DnaK is a bacterial molecular chaperone, and the target sequence supplied under that name may represent only part of the protein. The binding site is mostly helical, with many charged side chains and some nonpolar ones among them.

The target: MCDFMTEDQLAFYKGQIERQIVELEERLNSQASQAIATDTNEMADEIDRASIEEARRLELNRIEHDKLHLRKLRGALKRISEGDFGYCESCGDEISLKRLHARPESRFCVECQSTKEFNDTHVFRRVA

The starting design, an 86-residue minibinder: SEFEDYVIEFMKVLDKRFPDLNRLVRLLLEKRGIEETEETREEAYDRIQNRAYDILIDHEEKYIKKSPEEAFRIIYAMLRRAIERQ

Backbone model:
């Protein structure tokens, strides 16, 4: 456990996370400006309006998702500062470097993530 | 490694193709009879993204020969069929 993450590796992940945060913040700011411009456009007919409303719904879902992703990335920075980064929050085992390279916001190892998804499926099935 | 870089590029394609993933999210929630909320959309998205990642890493040799965009289209079709069989 003691040498799983070197200071150089933590600096690398911190840099990657910080870059993604900046990109998301810029995208969220641009999405807000773009949404405002769309709202001021003159609409010609009902077909154009229906297409614009569907695109707006999709854009709002994108903004929602981006805000959640930003929250996860900020959580990852906090874990780096607290010394908890790279460890599964459920079992305490190391999260693989392959997973962290692709998704540095990861909180669970592959095994615990699969168990969580299995349990979520059971919860979701209660409605059906 | 070369495949680790490929996976990073694939995850960028998932981000770019959010409209397609959003369609899968809505289809999954519909097939499971789950009410669409901010929380359930995010849970479904995470599930779909994790499944796409798992398919990719389980078949590294197949996908590394293809562009990340081609891999996305194949994996998307697989995920859509799996959801529809529900």
């Amino acid at each position: 456990m003691c040498d799983f993450m070197t200071e150089d590796q933590l600096a690398f992940y911190k840099g990657q996370i910080e870059r993604q945060i900046v990109e998301l913040e810029e995208r969220l700011n641009s999405q807000a400006s773009q949404a405002i411009a769309t709202d001021t456009n003159e609409m010609a007919d009902e077909i154009d309006r229906a297409s614009i409303e569907e695109a707006r719904r999709l854009e709002l879902n994108r903004i929602e998702h981006d805000k959640l992703h930003l929250r996860k990335l900020r959580g990852a920075l906090k874990r780096i500062s607290e010394g908890d980064f790279g460890y599964c929050e459920s079992c305490g085992d190391e999260i693989s470097l392959k997973r962290l390279h692709a998704r540095p916001e990861s909180r669970f190892c592959v095994e615990c993530q699969s168990t969580k998804e299995f349990n979520d499926t059971h919860v979701f099935r209660r409605v059906a | 490694s070369e495949f680790e870089d490929y996976v990073i590029e694939f995850m960028k394609v998932l981000d770019k193709r959010f409209p397609d993933l959003n369609r899968l999210v809505r289809l999954l929630l519909e097939k499971r009879g789950i009410e669409e909320t901010e929380e359930t959309r995010e849970e479904a998205y995470d599930r779909i993204q994790n499944r796409a990642y798992d398919i990719l890493i389980d078949h590294e040799e197949k996908y590394i020969k293809k562009s990340p965009e081609e891999a996305f289209r194949i994996i998307y079709a697989m995920l859509r069929r799996a959801i529809e069989r529900q």

Nothing here comes from the bench: every structure and every effect on binding is computed. Each step makes replacements in the binder and compares the result with the parent sequence, the best design up to that point.

## Step 1: I8E

Binder I8, in helix 1, only grazes target H101. Would an I8E variant bind better or worse than the parent sequence?

Prediction: Neither, it's about the same, so the parent stays. The glutamate brushes target Q16, and binder I34 loses touch with target F124. Position 8 seems peripheral enough here to tolerate a charge.

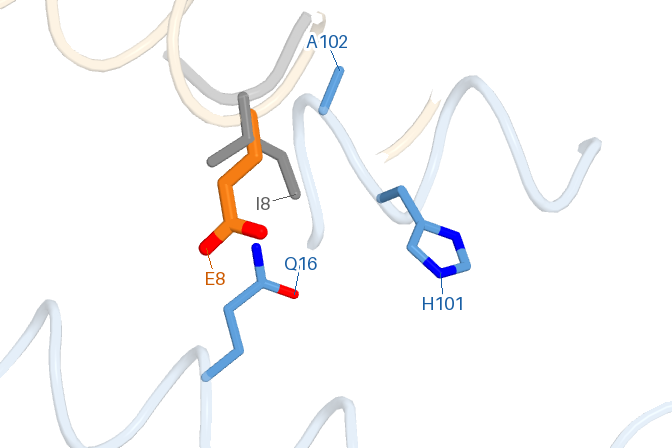
I8E, with the old side chain in gray, the new one in orange, and target Q16, H101 and A102 in blue. Only one of the repeated predictions is pictured each time, with dashes for its possible hydrogen bonds; the text counts only contacts that most of the models share.

## Step 2: F18V

Binder F18, in helix 1, nestles among target L58, N61, R62 and H65. Does F18V improve recognition of the target?

Prediction: No, recognition worsens sharply, and F18 stays. The variant cannot be placed reliably on the target. A short, branched valine probably cannot fill the space the ring occupies.

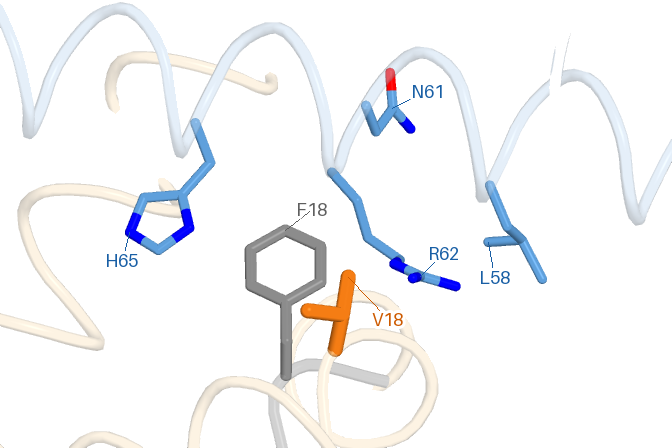
F18V beside target L58, N61, R62 and H65.

## Step 3: R32M/N50Q

Binder R32, in helix 1, skims target F124, while N50, in helix 2, hydrogen-bonds to target R103 and E117. Does R32M/N50Q compromise binding?

Prediction: Yes, severely, and the pair is dropped. No dependable binding arrangement emerges. Glutamine's extra carbon may misalign the hydrogen bonds, but neither replacement is tested alone.

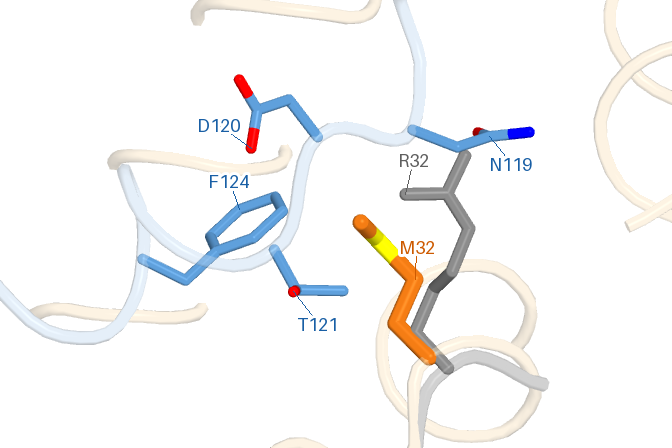
R32M beside target N119, D120, T121 and F124.

## Step 4: R41E

Binder R41, in helix 2, rests against target N61 and forms a salt bridge with target E64. If you order R41E, should you expect better or worse binding?

Prediction: Worse; binding drops, so R41 stays. The glutamate hardly reaches N61, and the binder shifts. It gains salt bridges to target K98 and R99, but its N22 loses a hydrogen bond to N61. The likely cause is trading attraction to E64 for a like charge.

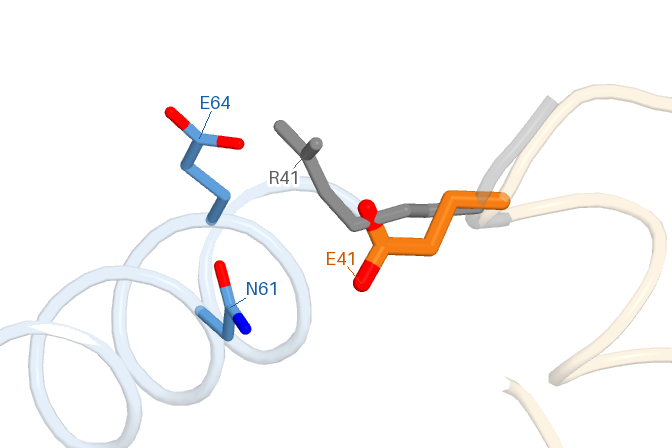
R41E beside target N61 and E64.

## Step 5: V7I

Binder V7, in helix 1, just reaches target A102. Does V7I confer better recognition?

Prediction: Yes, recognition improves, and V7I joins the parent sequence. Isoleucine fits against target K98, H101 and A102, while binder F3, I8 and M11 also gain contacts. One extra carbon appears to fill a gap and seat this end of the helix.

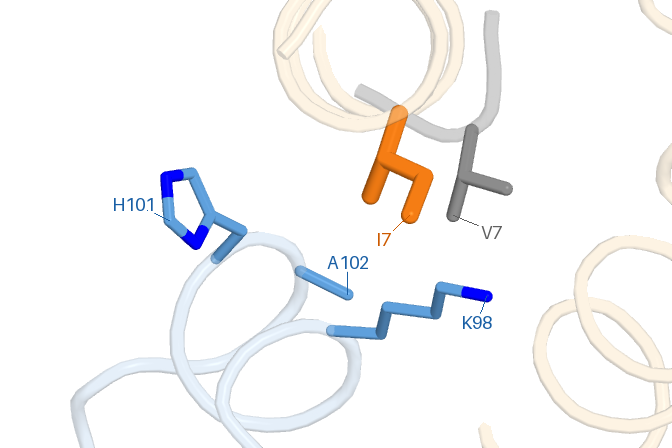
V7I beside target K98, H101 and A102.

## Step 6: E4F/E43K

Binder E4, in helix 1, leans on target H101, and binder E43, in helix 2, on target V123 and F124. Is binding compromised by E4F/E43K?

Prediction: It isn't; it strengthens, and both replacements carry forward. The phenylalanine spreads across target L97, K98 and H101, while the lysine touches F124 and forms a salt bridge with target D120. Broader packing, a better charge match or both could be responsible.

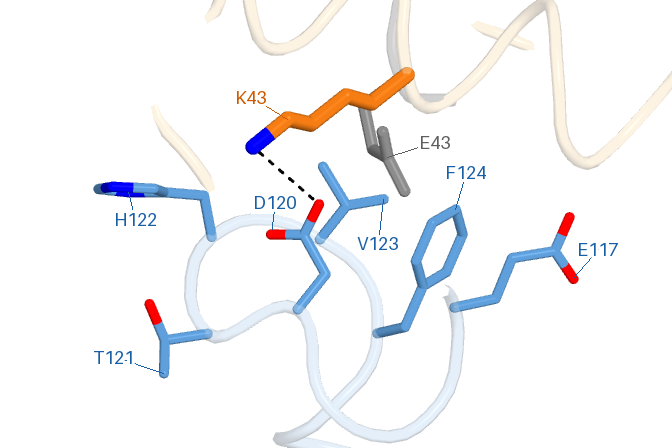
E43K beside target E117 and D120 through F124.

## Step 7: N22M

Binder N22, in helix 1, touches target L58 and hydrogen-bonds to target N61. Does N22M bind better or worse than the parent sequence?

Prediction: Neither, it's about level, and N22 stays. Methionine lies against both residues but gives up the hydrogen bond, and binder R41 loses its own bond to N61. Nonpolar contact may offset the polar losses.

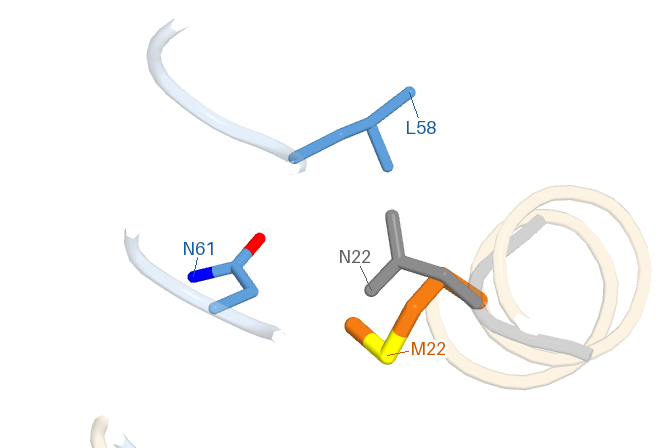
N22M beside target L58 and N61.

## Step 8: R26K/E38N

Binder R26, in helix 1, pairs with target E54 but sits near the positive target R57. Binder E38, in helix 2, presses against a like charge, target E64. Does R26K/E38N improve recognition?

Prediction: No, recognition is essentially unaffected, and neither is kept. The lysine only grazes E54 and the asparagine E64, while binder R41 and E42 lose their salt bridges. Reduced repulsion and lost attraction may cancel.

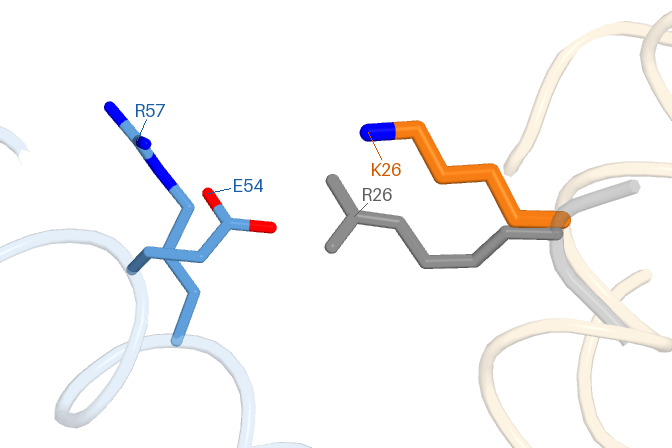
R26K beside target E54 and R57.

## Step 9: F4L/R47I

Binder F4 covers target L97, K98 and H101, and binder R47, in helix 2, lies against target E117. Does F4L/R47I compromise binding?

Prediction: No, binding is intact but no better, so the parent stays. Leucine holds K98 and H101 without L97, while isoleucine keeps E117 and adds target F124. Both positions seem to accept other side chains that pack, though a loss could be masking a gain.

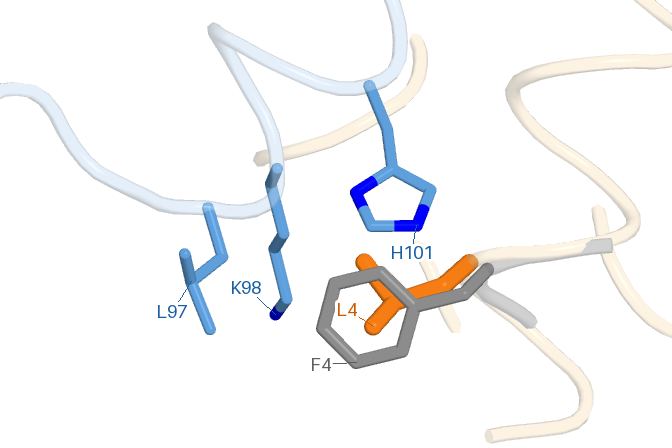
F4L beside target L97, K98 and H101.

## Step 10: E38N

Binder E38 still lies against the negative target E64. Would E38N alone bind better or worse?

Prediction: Neither, it's much the same, and E38 stays. Asparagine touches E64 without the repulsion, but the salt bridges from binder R41 to target E64 and binder E42 to target K72 disappear again. That may erase any benefit.

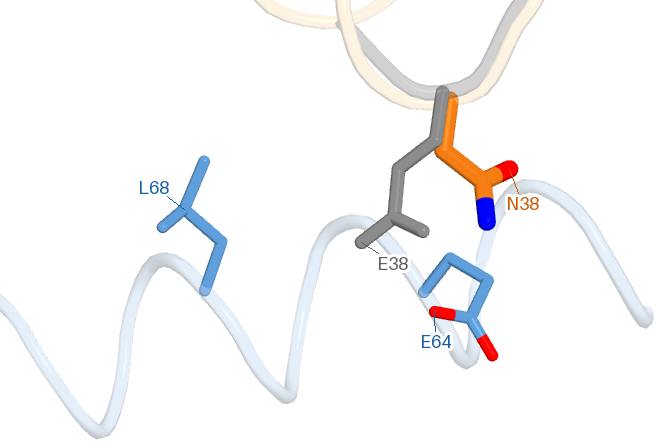
E38N beside target E64 and L68.

## Step 11: I34Q

Binder I34, in the loop after helix 1, has no consistent target contact in the current parent. Does I34Q improve recognition?

Prediction: No, recognition is about unchanged, and I34 stays. Glutamine finds no lasting partner either, which may be why it matters little. Binder R51, L79 and I83 gain contact with target F124, to no evident benefit.

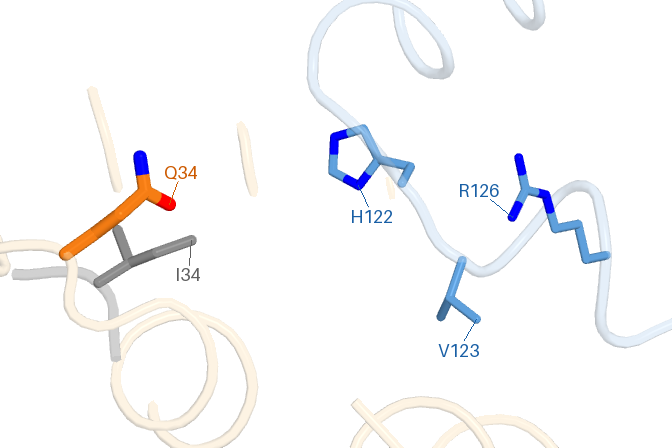
I34Q with target H122, V123 and R126.

## Step 12: D54E

Binder D54, in helix 2, forms a salt bridge with target R99. Does D54E compromise binding?

Prediction: Yes, binding is badly compromised, and D54 stays. The variant has no trustworthy placement, so there are no new contacts to explain the drop. Since the charge is unchanged, the extra length is the likely problem.

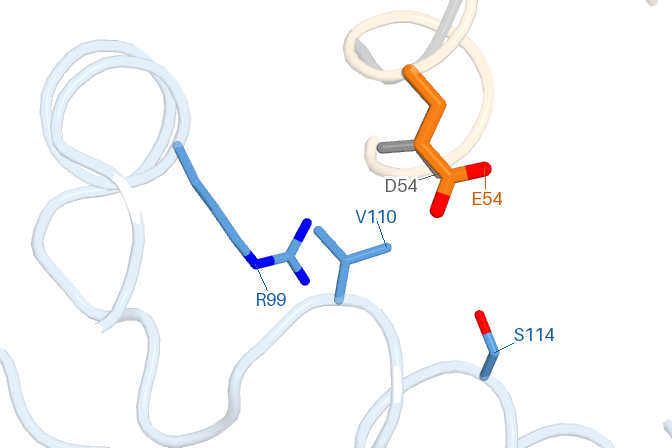
D54E overlaid on the parent's pose, with target R99, V110 and S114.

## Step 13: Y53I

Binder Y53, in helix 2, sits against target A102 and R103. Suppose you order Y53I: does it bind better or worse?

Prediction: Better; binding improves, and Y53I enters the parent sequence. Isoleucine keeps the same partners, while binder M11 gains contact with target A102 and binder L28 with target F124. The more compact side chain may let the surfaces settle together.

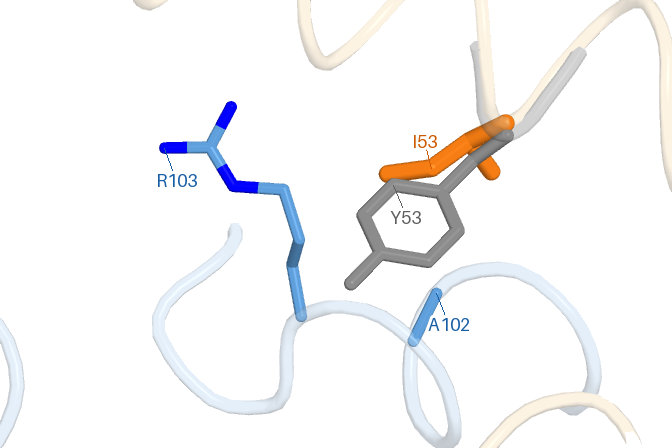
Y53I beside target A102 and R103.

## Step 14: R32K/Y45Q

Binder R32 makes glancing contact with target F124, and binder Y45, in helix 2, rests on target H65. Does R32K/Y45Q confer improved recognition?

Prediction: No, recognition holds steady, and neither is kept. Lysine settles against F124 and glutamine still meets H65, suggesting that this contact does not need an aromatic ring.

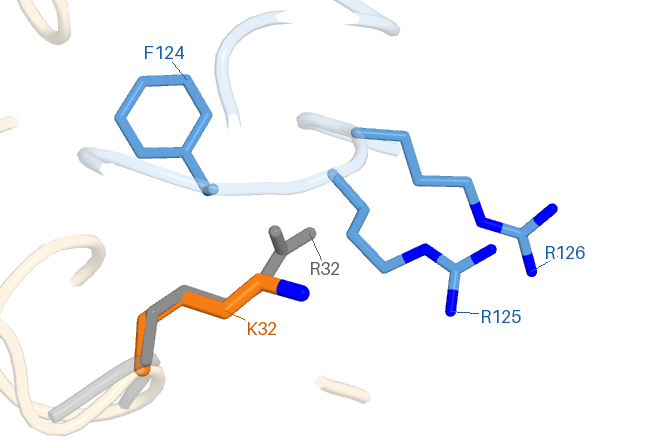
R32K beside target F124, R125 and R126.

## Step 15: Q49E/Q86Y

Binder Q49, in helix 2, hydrogen-bonds to target R103, while the binder's terminal Q86 has no regular target partner. Is binding compromised by Q49E/Q86Y?

Prediction: No, it is intact, and without a gain the parent stays. The glutamate forms a salt bridge with R103 but approaches the negative target E105, and binder R51 loses its bridge to target E117. These effects may balance. The tyrosine stays unengaged.

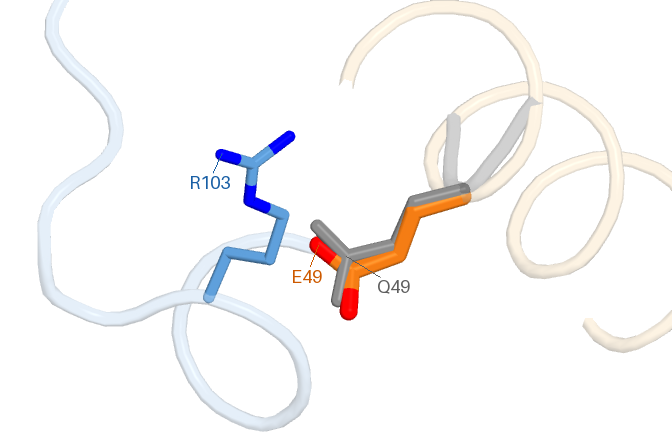
Q49E beside target R103.

## Step 16: K43G

Binder K43 forms a salt bridge with target D120 and touches target V123. Does K43G bind better or worse than the parent sequence?

Prediction: Neither, it's about the same, and K43 stays. Glycine keeps neither contact, so the bridge looks dispensable. The predicted gain in step 6 may therefore owe more to binder F4, or to removing E43, than to the lysine.

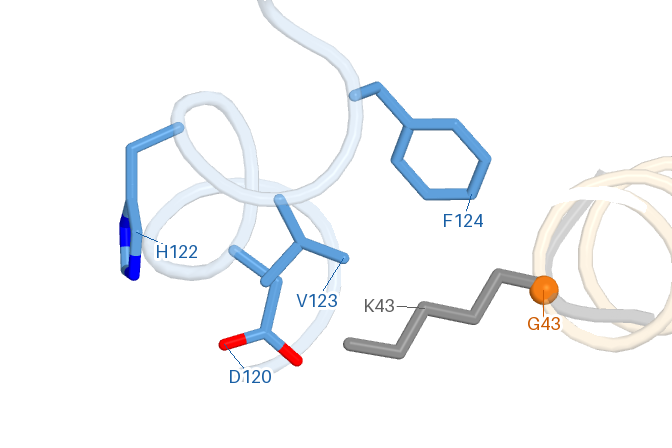
K43G with target D120, H122, V123 and F124.

## Step 17: R41D/Q49Y

Binder R41 hydrogen-bonds to target N61 and pairs with target E64, while binder Q49 bonds to target R103. Does R41D/Q49Y improve recognition?

Prediction: No, recognition worsens greatly, and the pair is dropped. Neither new side chain keeps hold of the target. An acid at position 41 probably hurts, as in step 4, though the tyrosine may share the blame.

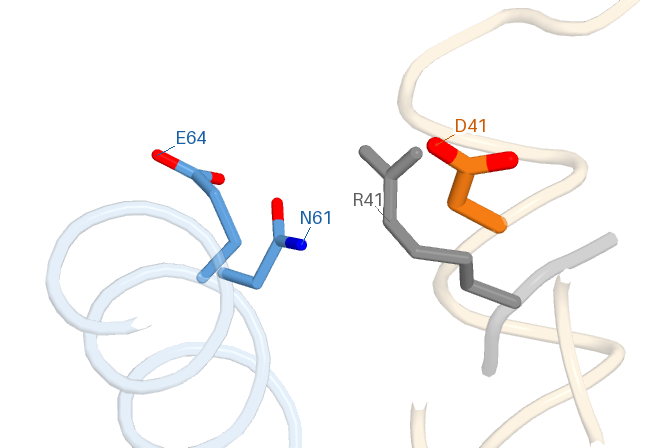
R41D with target N61 and E64.

## What the target wants

The best design carries E4F/V7I/E43K/Y53I. It is predicted to bind far better than the start, with a confidently modelled interface.

Its sequence: SEFFDYIIEFMKVLDKRFPDLNRLVRLLLEKRGIEETEETREKAYDRIQNRAIDILIDHEEKYIKKSPEEAFRIIYAMLRRAIERQ

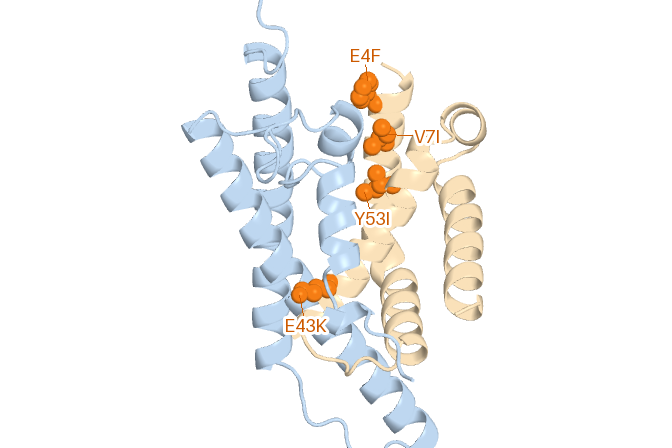
The final complex, with the target in pale blue, the binder in pale orange and side chains that differ from the start as orange spheres.

The predictions favor well-fitted nonpolar side chains against the target's L97 to R103 stretch: isoleucine at binder positions 7 and 53, and probably phenylalanine or leucine at 4. Fit seems to count more than bulk, since position 7 benefits from growing and 53 from shrinking.

Along the target helix running through L58 and H65, they favor a large ring at binder position 18 and arginine at 41, facing target E64. Short polar side chains also look worth keeping: aspartate at binder position 54 for target R99 and, less certainly, asparagine at 50 for target R103 and E117.

Binder positions 8, 22, 34, 38 and 43 each tolerate a replacement on its own, and adding a salt bridge or removing a like charge brings no assured gain. The predictions argue against shrinking binder F18 to valine, placing an acid at 41, or lengthening D54, even by a single carbon.